The starting design was a 92-residue helical minibinder set against a bacterial cupin type-2 domain-containing protein.

Target sequence: MKRTALKKLTWHNRFTYVKNVVCEADDLGQKGSRFQIVRFKPGKAIATHYHKKAYEIFYIHSGTGRLVMKGRSYRLQRDDIILCEPGDHHGFHNTGKTDLIVLIFKTNEIPNKDIYW

Starting design: SELMDMTGRFISFLVFPPSNPAEYRKMLKEGKEALKKLAKNHPELKDDFEPVYKKIDELEKLVAEGASKAKRDAKAAEIRKLLKPIQDKLRQ

Co-folded model of the target and the binder:
């Protein structure tokens, strides 16, 4: 059993946001999979990008902001769930006053190469 | 590679820069130093990165001088155009 909690996580700096990779492929028994949590402070963003192979599920744990996906902008609220398919351009922007925390499950990832800006 | 990741994060930052000029300048300086540190492991890209560093310095100066958003965004776009082919080289 692997057990932790959001408040126990350490956060790794990704320049404009912070991340913890909670479960790697080895934890999940599936190549190309991982479960990670990302945290955007107010005003922080990640520009639109896409993956040629990977799928992602986004779960909005807390905070508000915007998801830009496939050229449209969507307001984010807690408990929103989004499926991002290969080729879907997507980006996050914390337009709110509190941290935007997003839970992310990835599948079919090609590490270090499957990201296009 | 760590350089691939950092170039992408820097591209993303330039699309959504901080509105606070002091924070923008700080992140430009920190990002430049991070790119320089990681690029040491890629001497074959030295000539590719030199104009990147120069334009980062130019953008930092524009921000410090209170240049218009249009001027700052145009300079940021020049930097992003230089970084995208570097990423293509790193992807191979």
């Amino acid at each position: 059993m692997k057990r932790t909690a959001l408040k126990k996580l350490t956060w790794h700096n990704r320049f404009t946001y912070v991340k913890n990779v909670v479960c790697e492929a080895d934890d999940l028994g599936q190549k190309g999979s991982r479960f990670q949590i990302v945290r955007f402070k107010p005003g922080k963003a990640i520009a639109t990008h896409y993956h040629k192979k990977a799928y992602e599920i986004f779960y909005i744990h807390s905070g508000t902001g915007r998801l830009v996906m496939k050229g449209r902008s969507y307001r984010l609220q807690r408990d929103d769930i989004i499926l991002c398919e290969p080729g879907d351009h997507h980006g996050f922007h914390n337009t709110g006053k509190t941290d935007l925390i997003v839970l992310i499950f990835k599948t079919n990832e090609i590490p270090n190469k499957d990201i296009y800006w | 590679s760590e350089l691939m990741d950092m170039t992408g994060r820097f591209i993303s930052f330039l699309v959504f820069p901080p509105s606070n000029p002091a924070e923008y300048r700080k992140m430009l300086k920190e990002g430049k130093e991070a790119l320089k540190k990681l690029a040491k492991n890629h001497p074959e890209l030295k000539d590719d990165f030199e104009p990147v560093y120069k334009k980062i310095d130019e953008l930092e100066k524009l921000v410090a001088e209170g240049a218009s958003k249009a001027k700052r965004d145009a300079k940021a776009a020049e930097i992003r155009k230089l970084l995208k082919p570097i990423q293509d080289k790193l992807r191979q």

Helix 1 supplied most of the contacts. Binder M6, R9, F10 and F13, with M27 from helix 2, gathered around F15 in a target loop. R9 also hydrogen-bonded to the backbone of target N13 and lay near the like-charged target R14. Binder S12 hydrogen-bonded to the backbone of target A47, while binder F16, just past the helix, rested on target A45, I46, A47 and H93. Binder E23 formed a salt bridge with target K44, and R91 in helix 4 reached the target's C-terminal loop.

All structures and binding effects described here were computed, and none was measured.

## Round 1: G8S, R91E

G8S with R91E likely disfavored complex formation, by a wide margin. Binder R91 had hydrogen-bonded to the backbone of target K113 and I115 and leaned on Y116, while G8 had only grazed target W117. The variant could not be placed reliably. Glutamate cannot donate hydrogen bonds to backbone carbonyls as arginine can, which may explain the loss, though G8S could have contributed.

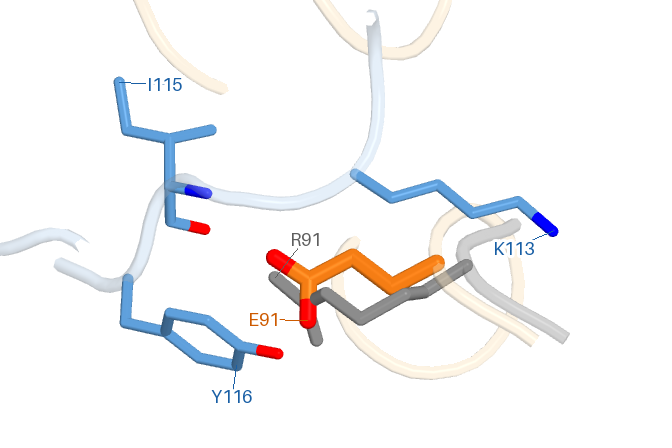
R91E, overlaid on the earlier design's pose near target K113, I115 and Y116, with the old side chain gray, the new one orange and target residues blue. Only one of the repeated predictions is pictured each time, with dashes for its possible hydrogen bonds; the text counts only contacts that most of the models share.

## Round 2: R9K, S12R

For the R9K and S12R variant, predicted binding showed a large loss relative to the best design so far, still the starting design. No dependable pose emerged. Binder S12 had fitted against target W117 and the A47 backbone, where a long arginine may have lacked room. Lysine at position 9 kept a positive charge with fewer hydrogen-bond donors.

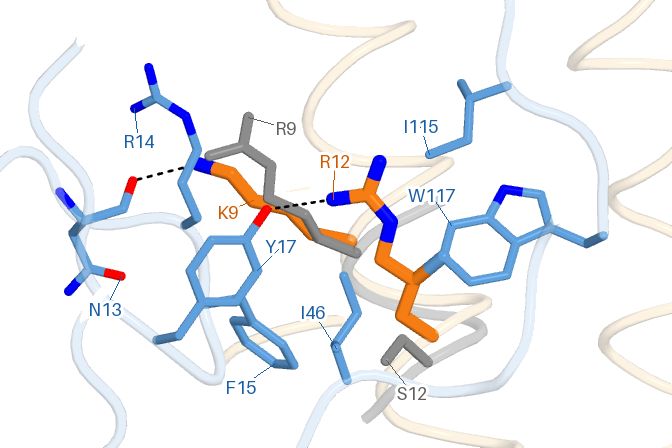
S12R and R9K with target N13, R14, F15, I46 and W117.

## Round 3: M6L, F13L, V15A, E30Q

With M6L, F13L, V15A and E30Q, predicted affinity was similar to that of the best design so far. Binder L13 kept contact with target F15 but not T16. L6 only brushed target F15, as did both E30 and Q30, and A15 drew back from target A47. New contacts, including binder S1 with target N112 and S12 with target I46, may have offset the thinner packing. The substitutions were not kept.

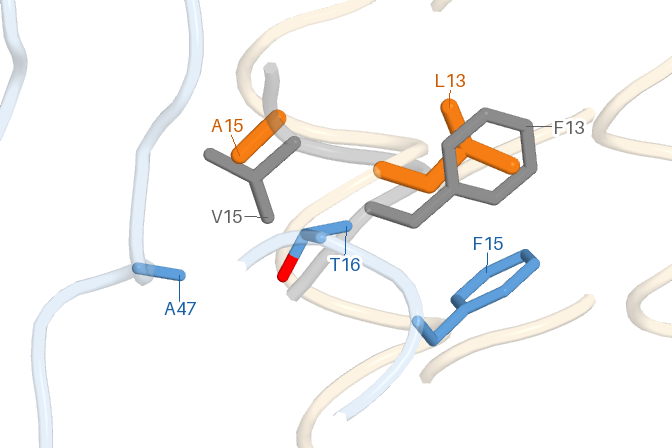
F13L and V15A with target F15, T16 and A47.

## Round 4: S1E, D5F, F10N, Q87N

S1E, D5F, F10N and Q87N together were predicted to disfavor complex formation strongly, and left the pose unresolved. Of the replaced binder residues, only F10 had made substantial contact, against target F15. Putting polar asparagine beside that ring is a plausible cause, but the other substitutions cannot be excluded.

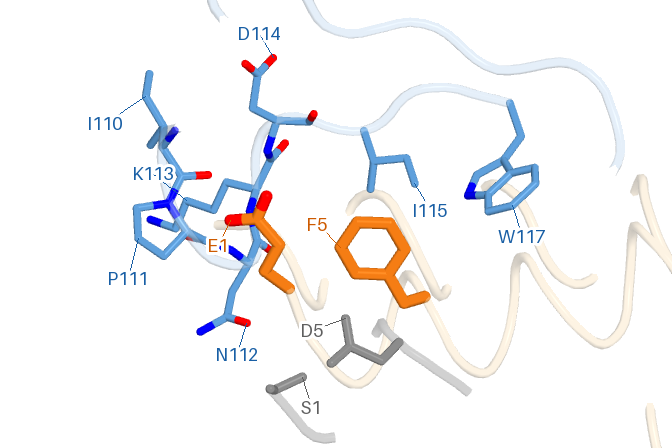
D5F and S1E, overlaid on the earlier design's pose near target N112, K113, I115 and W117.

## Round 5: M4Q, R9K, F10Y, F16D

Modelled binding of the M4Q, R9K, F10Y and F16D variant fell far below the best design so far, with no trustworthy pose. Aspartate replaced the binder ring that had covered target A45, I46, A47 and H93, and burying a charge on such a largely nonpolar patch is usually costly. Binder positions 9 and 10, both against target F15, changed too, so the cause remained uncertain.

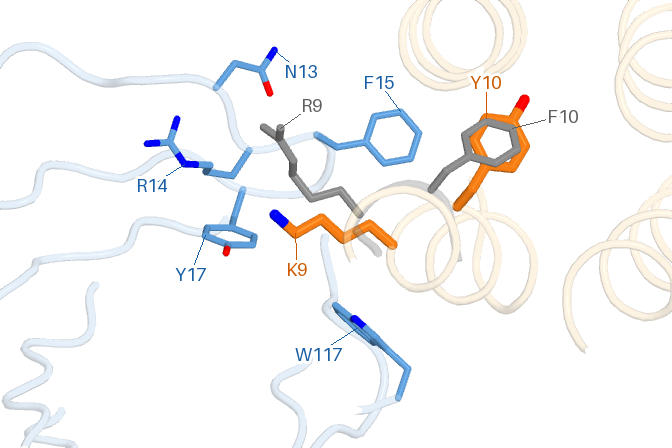
R9K and F10Y with target N13, R14, F15 and Y17.

## Round 6: M6L, R9S, Q87L, R91N

The M6L, R9S, Q87L and R91N variant had about the same predicted affinity as the best design so far. Binder L6 and S9 both met target F15, and S9 hydrogen-bonded to the R14 backbone without bringing a like charge. L87 settled against target W117. N91 still touched target Y116 and hydrogen-bonded to the backbone of D114 and I115. Neutral polar residues could apparently stand in for both arginines in this combination, but it was not carried forward.

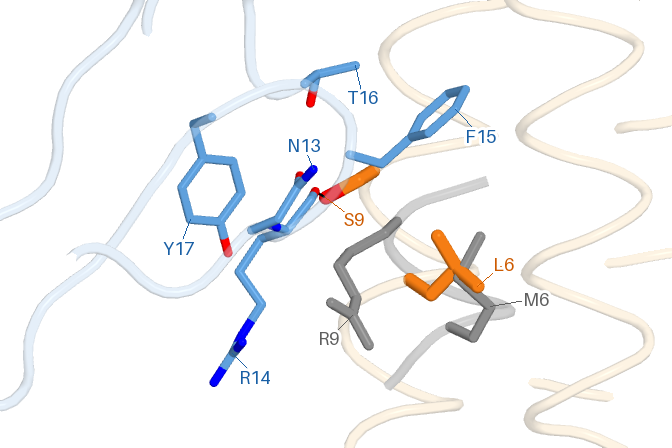
R9S and M6L with target N13, R14, F15 and T16.

## Round 7: R9V, E23Q, Q87R, R91E

R9V, E23Q, Q87R and R91E likely disfavored complex formation heavily, and no convincing pose was found. Valine at binder position 9 has no side-chain hydrogen-bond donor, Q23 could not form the salt bridge with target K44, and E91 again removed the donor facing the target's C-terminal loop. Any of these could have mattered, as could the new charge at position 87.

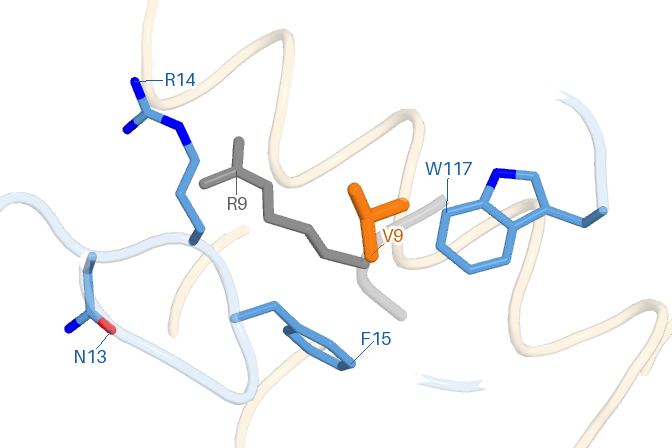
R9V with target N13, R14, F15 and W117.

## Round 8: R9E, S12L

For R9E with S12L, the computed result was a large loss in binding relative to the best design so far. Binder E9 formed salt bridges with target R14 and K19 and a hydrogen bond with Y17. L12 lay against target I46 and H49 but gave up serine's hydrogen bond to A47, and the pose shifted. Bulk at position 12 may have displaced the helix; the new charge pairs did not rescue the design.

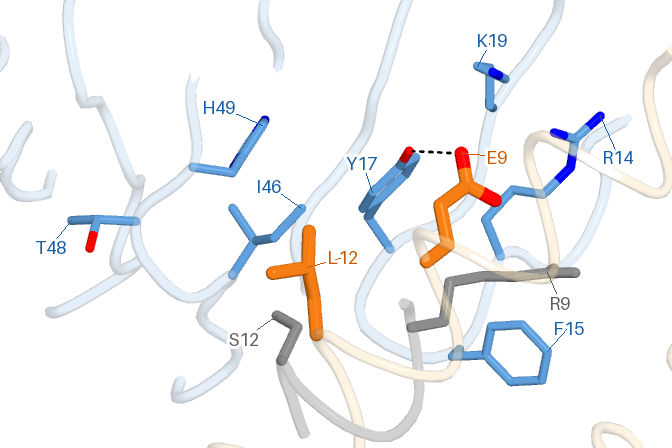
R9E and S12L with target R14, Y17, K19, I46 and H49.

## Round 9: F13L, E60D

With F13L and E60D, predicted affinity was higher than for the best design so far, and both were kept. Binder L13 stayed on target F15 and released T16, while position 60 had no lasting target contact. Binder S12 moved from target W117 to I46, Q87 gained W117, and F16 lost I46 and A47. The smaller leucine may have let the helix reseat, but the contacts did not clearly explain the gain, and F13L had brought no net gain with different partners in round 3.

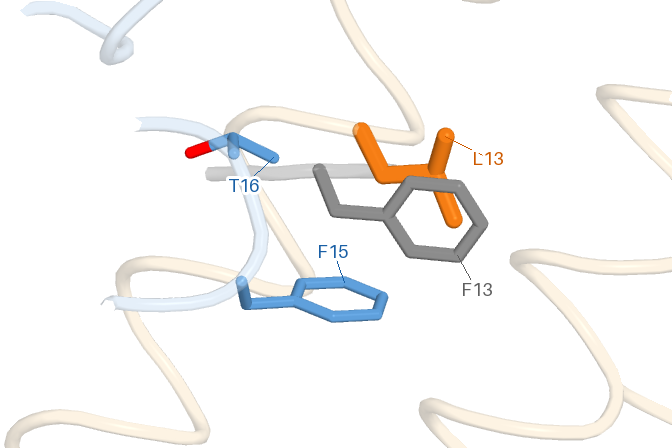
F13L with target F15 and T16.

## Round 10: R9N, K54A

R9N with K54A likely favored complex formation, and the pair joined the best design so far. Binder R9 had sat close to the positive target R14. N9 removed that like charge, hydrogen-bonded to the R14 backbone and kept contact with target F15. Position 54 lay off the interface, making R9N the more plausible contributor. Serine had made the same contacts in round 6, suggesting that a small, neutral polar side chain suits this spot.

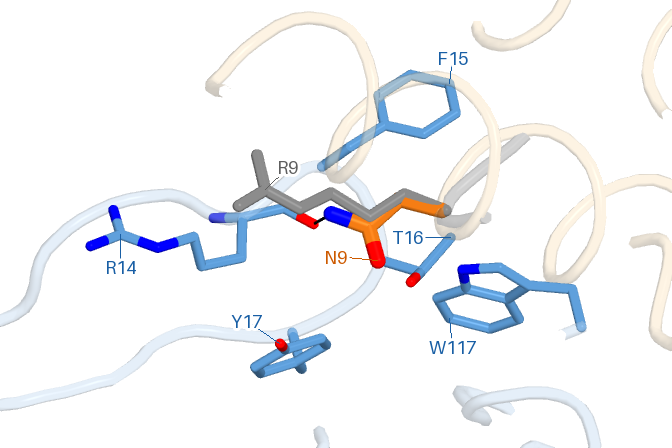
R9N with target R14, F15, T16 and Y17.

## Round 11: S12V, R91V

The S12V and R91V variant showed a large predicted loss in binding against the best design so far, and had no reliable pose. Binder S12 had hydrogen-bonded to the target backbone at A47, and R91 at I115. A valine side chain can make neither bond, though the effects of the two substitutions could not be separated.

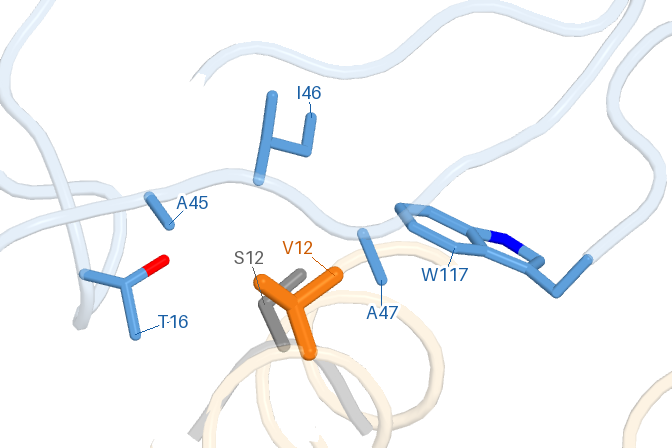
S12V, overlaid on the earlier design's pose near target A45, I46, A47 and W117.

## Round 12: T7S, F16Y, A34L, L38H

T7S, F16Y, A34L and L38H raised predicted affinity above the best design so far, and all were carried forward. Binder L34 reached target F15, which alanine had not, and Y16 preserved the ring contact with target A45 and H93. Binder E2 and D5 gained salt bridges with target R14, while positions 7 and 38 made no persistent contact. Fuller enclosure of F15 and the new charge pairs may both have helped, but no single substitution could be credited.

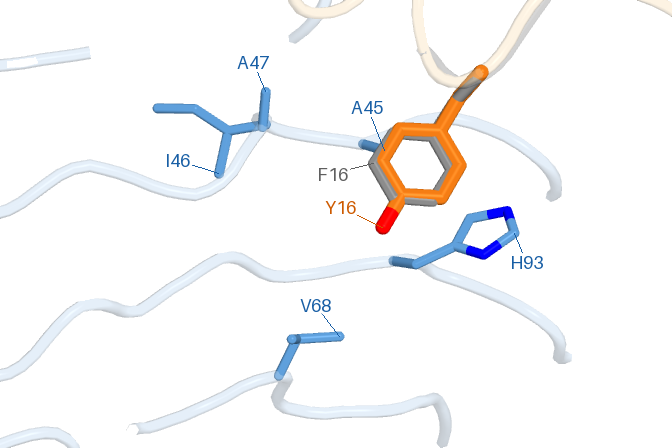
F16Y with target A45, I46, A47, V68 and H93.

## Round 13: L13I, Q87N

L13I with Q87N likely disfavored complex formation. Binder I13 still met target F15, but the shorter N87 scarcely reached target W117, against which Q87 had rested. That weakened contact, or a poorer fit of the beta-branched isoleucine, could account for the decline.

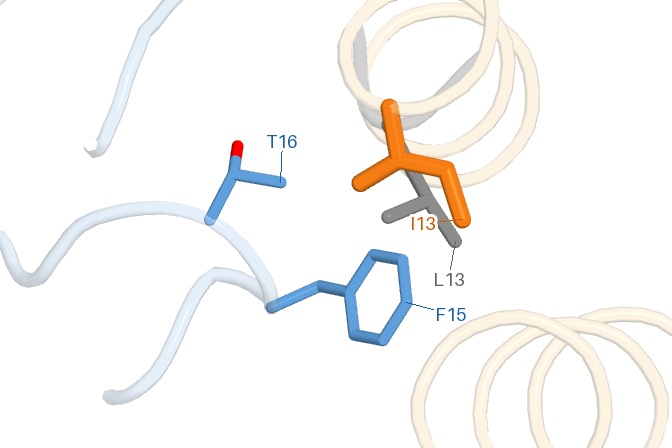
L13I with target F15 and T16.

## Round 14: Y16Q, E30D

Predicted binding of the Y16Q and E30D variant was far weaker than that of the best design so far. Binder Q16 hydrogen-bonded to the backbone of target A47 but left A45 and H93, and S12 and Q87 lost target I46 and W117, respectively. Position 30 remained only marginally in touch with target F15. The new hydrogen bond seemed a poor exchange for an aromatic ring.

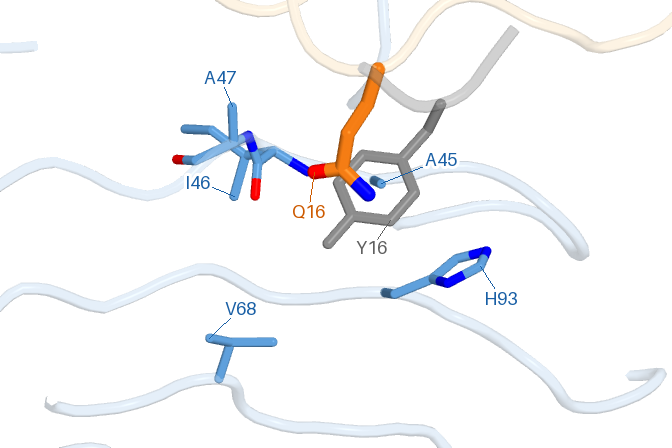
Y16Q with target A45, I46, A47, V68 and H93.

## Round 15: L13I, G31M

With L13I and G31M, computed affinity was lower than for the best design so far. Binder I13 touched target F15 and T16, and M31 reached F15, but binder M6 lost its contact with that ring. The pocket may have become crowded. L13I had now appeared in two declines with different partners, hinting that leucine fitted better.

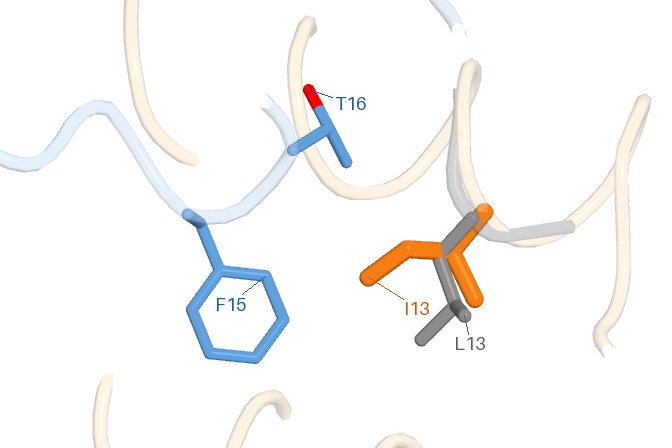
L13I with target F15 and T16.

## Round 16: G8L, F10M

G8L with F10M likely left complex formation about unchanged, and was not kept. Binder L8 filled space against target I46, H49 and W117, and binder M4, S7 and Q87 made new interactions with W117. Meanwhile M10 largely withdrew from target F15, and binder V15 lost target A47. The gains and losses may have cancelled.

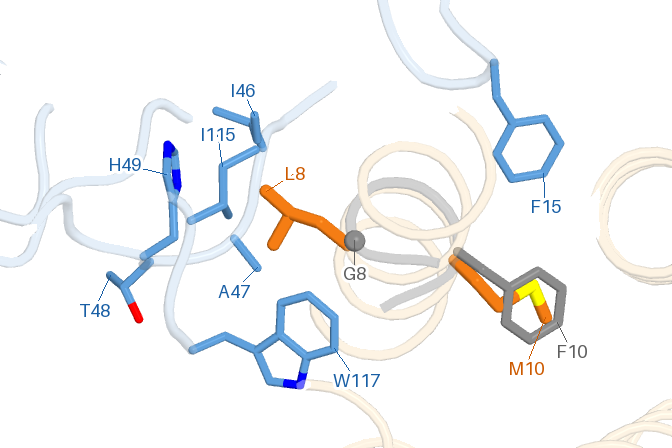
G8L and F10M with target F15, I46, H49 and W117.

## Round 17: D5W, Y16N

For D5W with Y16N, modelled binding suffered a large loss relative to the best design so far. Binder W5 lay against target R14, N112 and I115 and hydrogen-bonded to N112, at the expense of the R14 salt bridge. N16 retained target A45 but lost H93. As in rounds 5 and 14, removing the ring at position 16 accompanied a steep drop, although the lost salt bridge may have added to it.

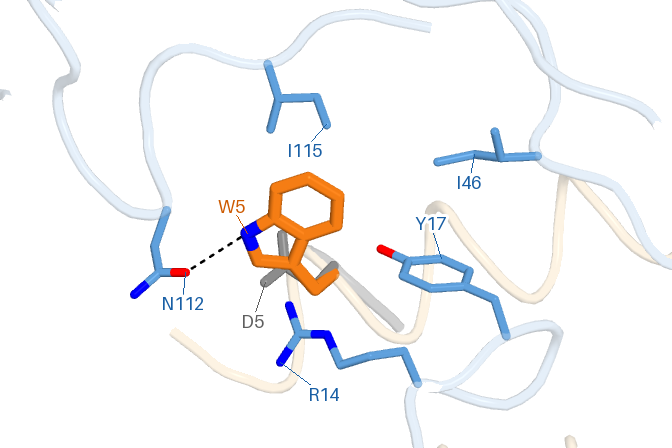
D5W with target R14, Y17, I46, N112 and I115.

## The best design overall

The design from round 12 was the best, carrying T7S, R9N, F13L, F16Y, A34L, L38H, K54A and E60D. It was predicted to bind far better than the start, with a confidently modelled interface.

Final design: SELMDMSGNFISLLVYPPSNPAEYRKMLKEGKELLKKHAKNHPELKDDFEPVYAKIDELDKLVAEGASKAKRDAKAAEIRKLLKPIQDKLRQ

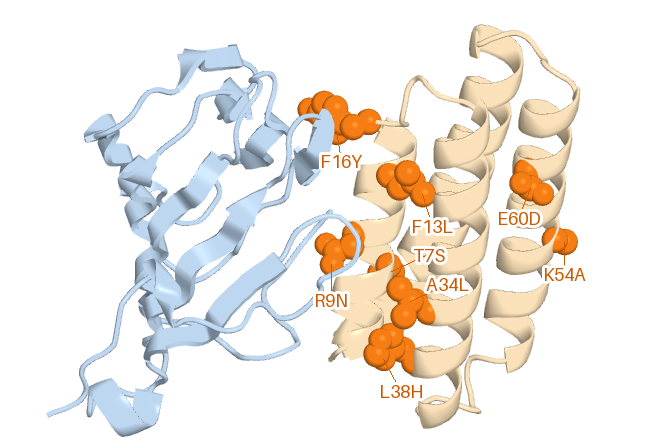
The whole final complex, with the target pale blue, the binder pale orange and side chains that differ from the start as orange spheres.

## What the target wants

Substitutions always came in groups, so these preferences are inferences. The predictions favored a nonpolar pocket around target F15, built from binder M6, F10, L13, M27 and L34, with leucine preferred to isoleucine at position 13. They also favored an aromatic ring at binder position 16, over target A45 and H93; every variant with aspartate, glutamine or asparagine there fared far worse.

Hydrogen bonds to the target backbone complemented this packing. The predictions favored a small neutral donor such as asparagine at binder position 9, serine at 12, and a donor such as arginine or asparagine at 91. Around the edge, the best design paired binder E2 and D5 with target R14 and E23 with target K44, and rested I11 and Q87 on target W117.

The changes to avoid, on these predictions, were larger side chains at position 12, glutamate or valine at 91, lysine, glutamate or valine at 9, and loss of the ring at 16. New contacts elsewhere did not make up for such changes.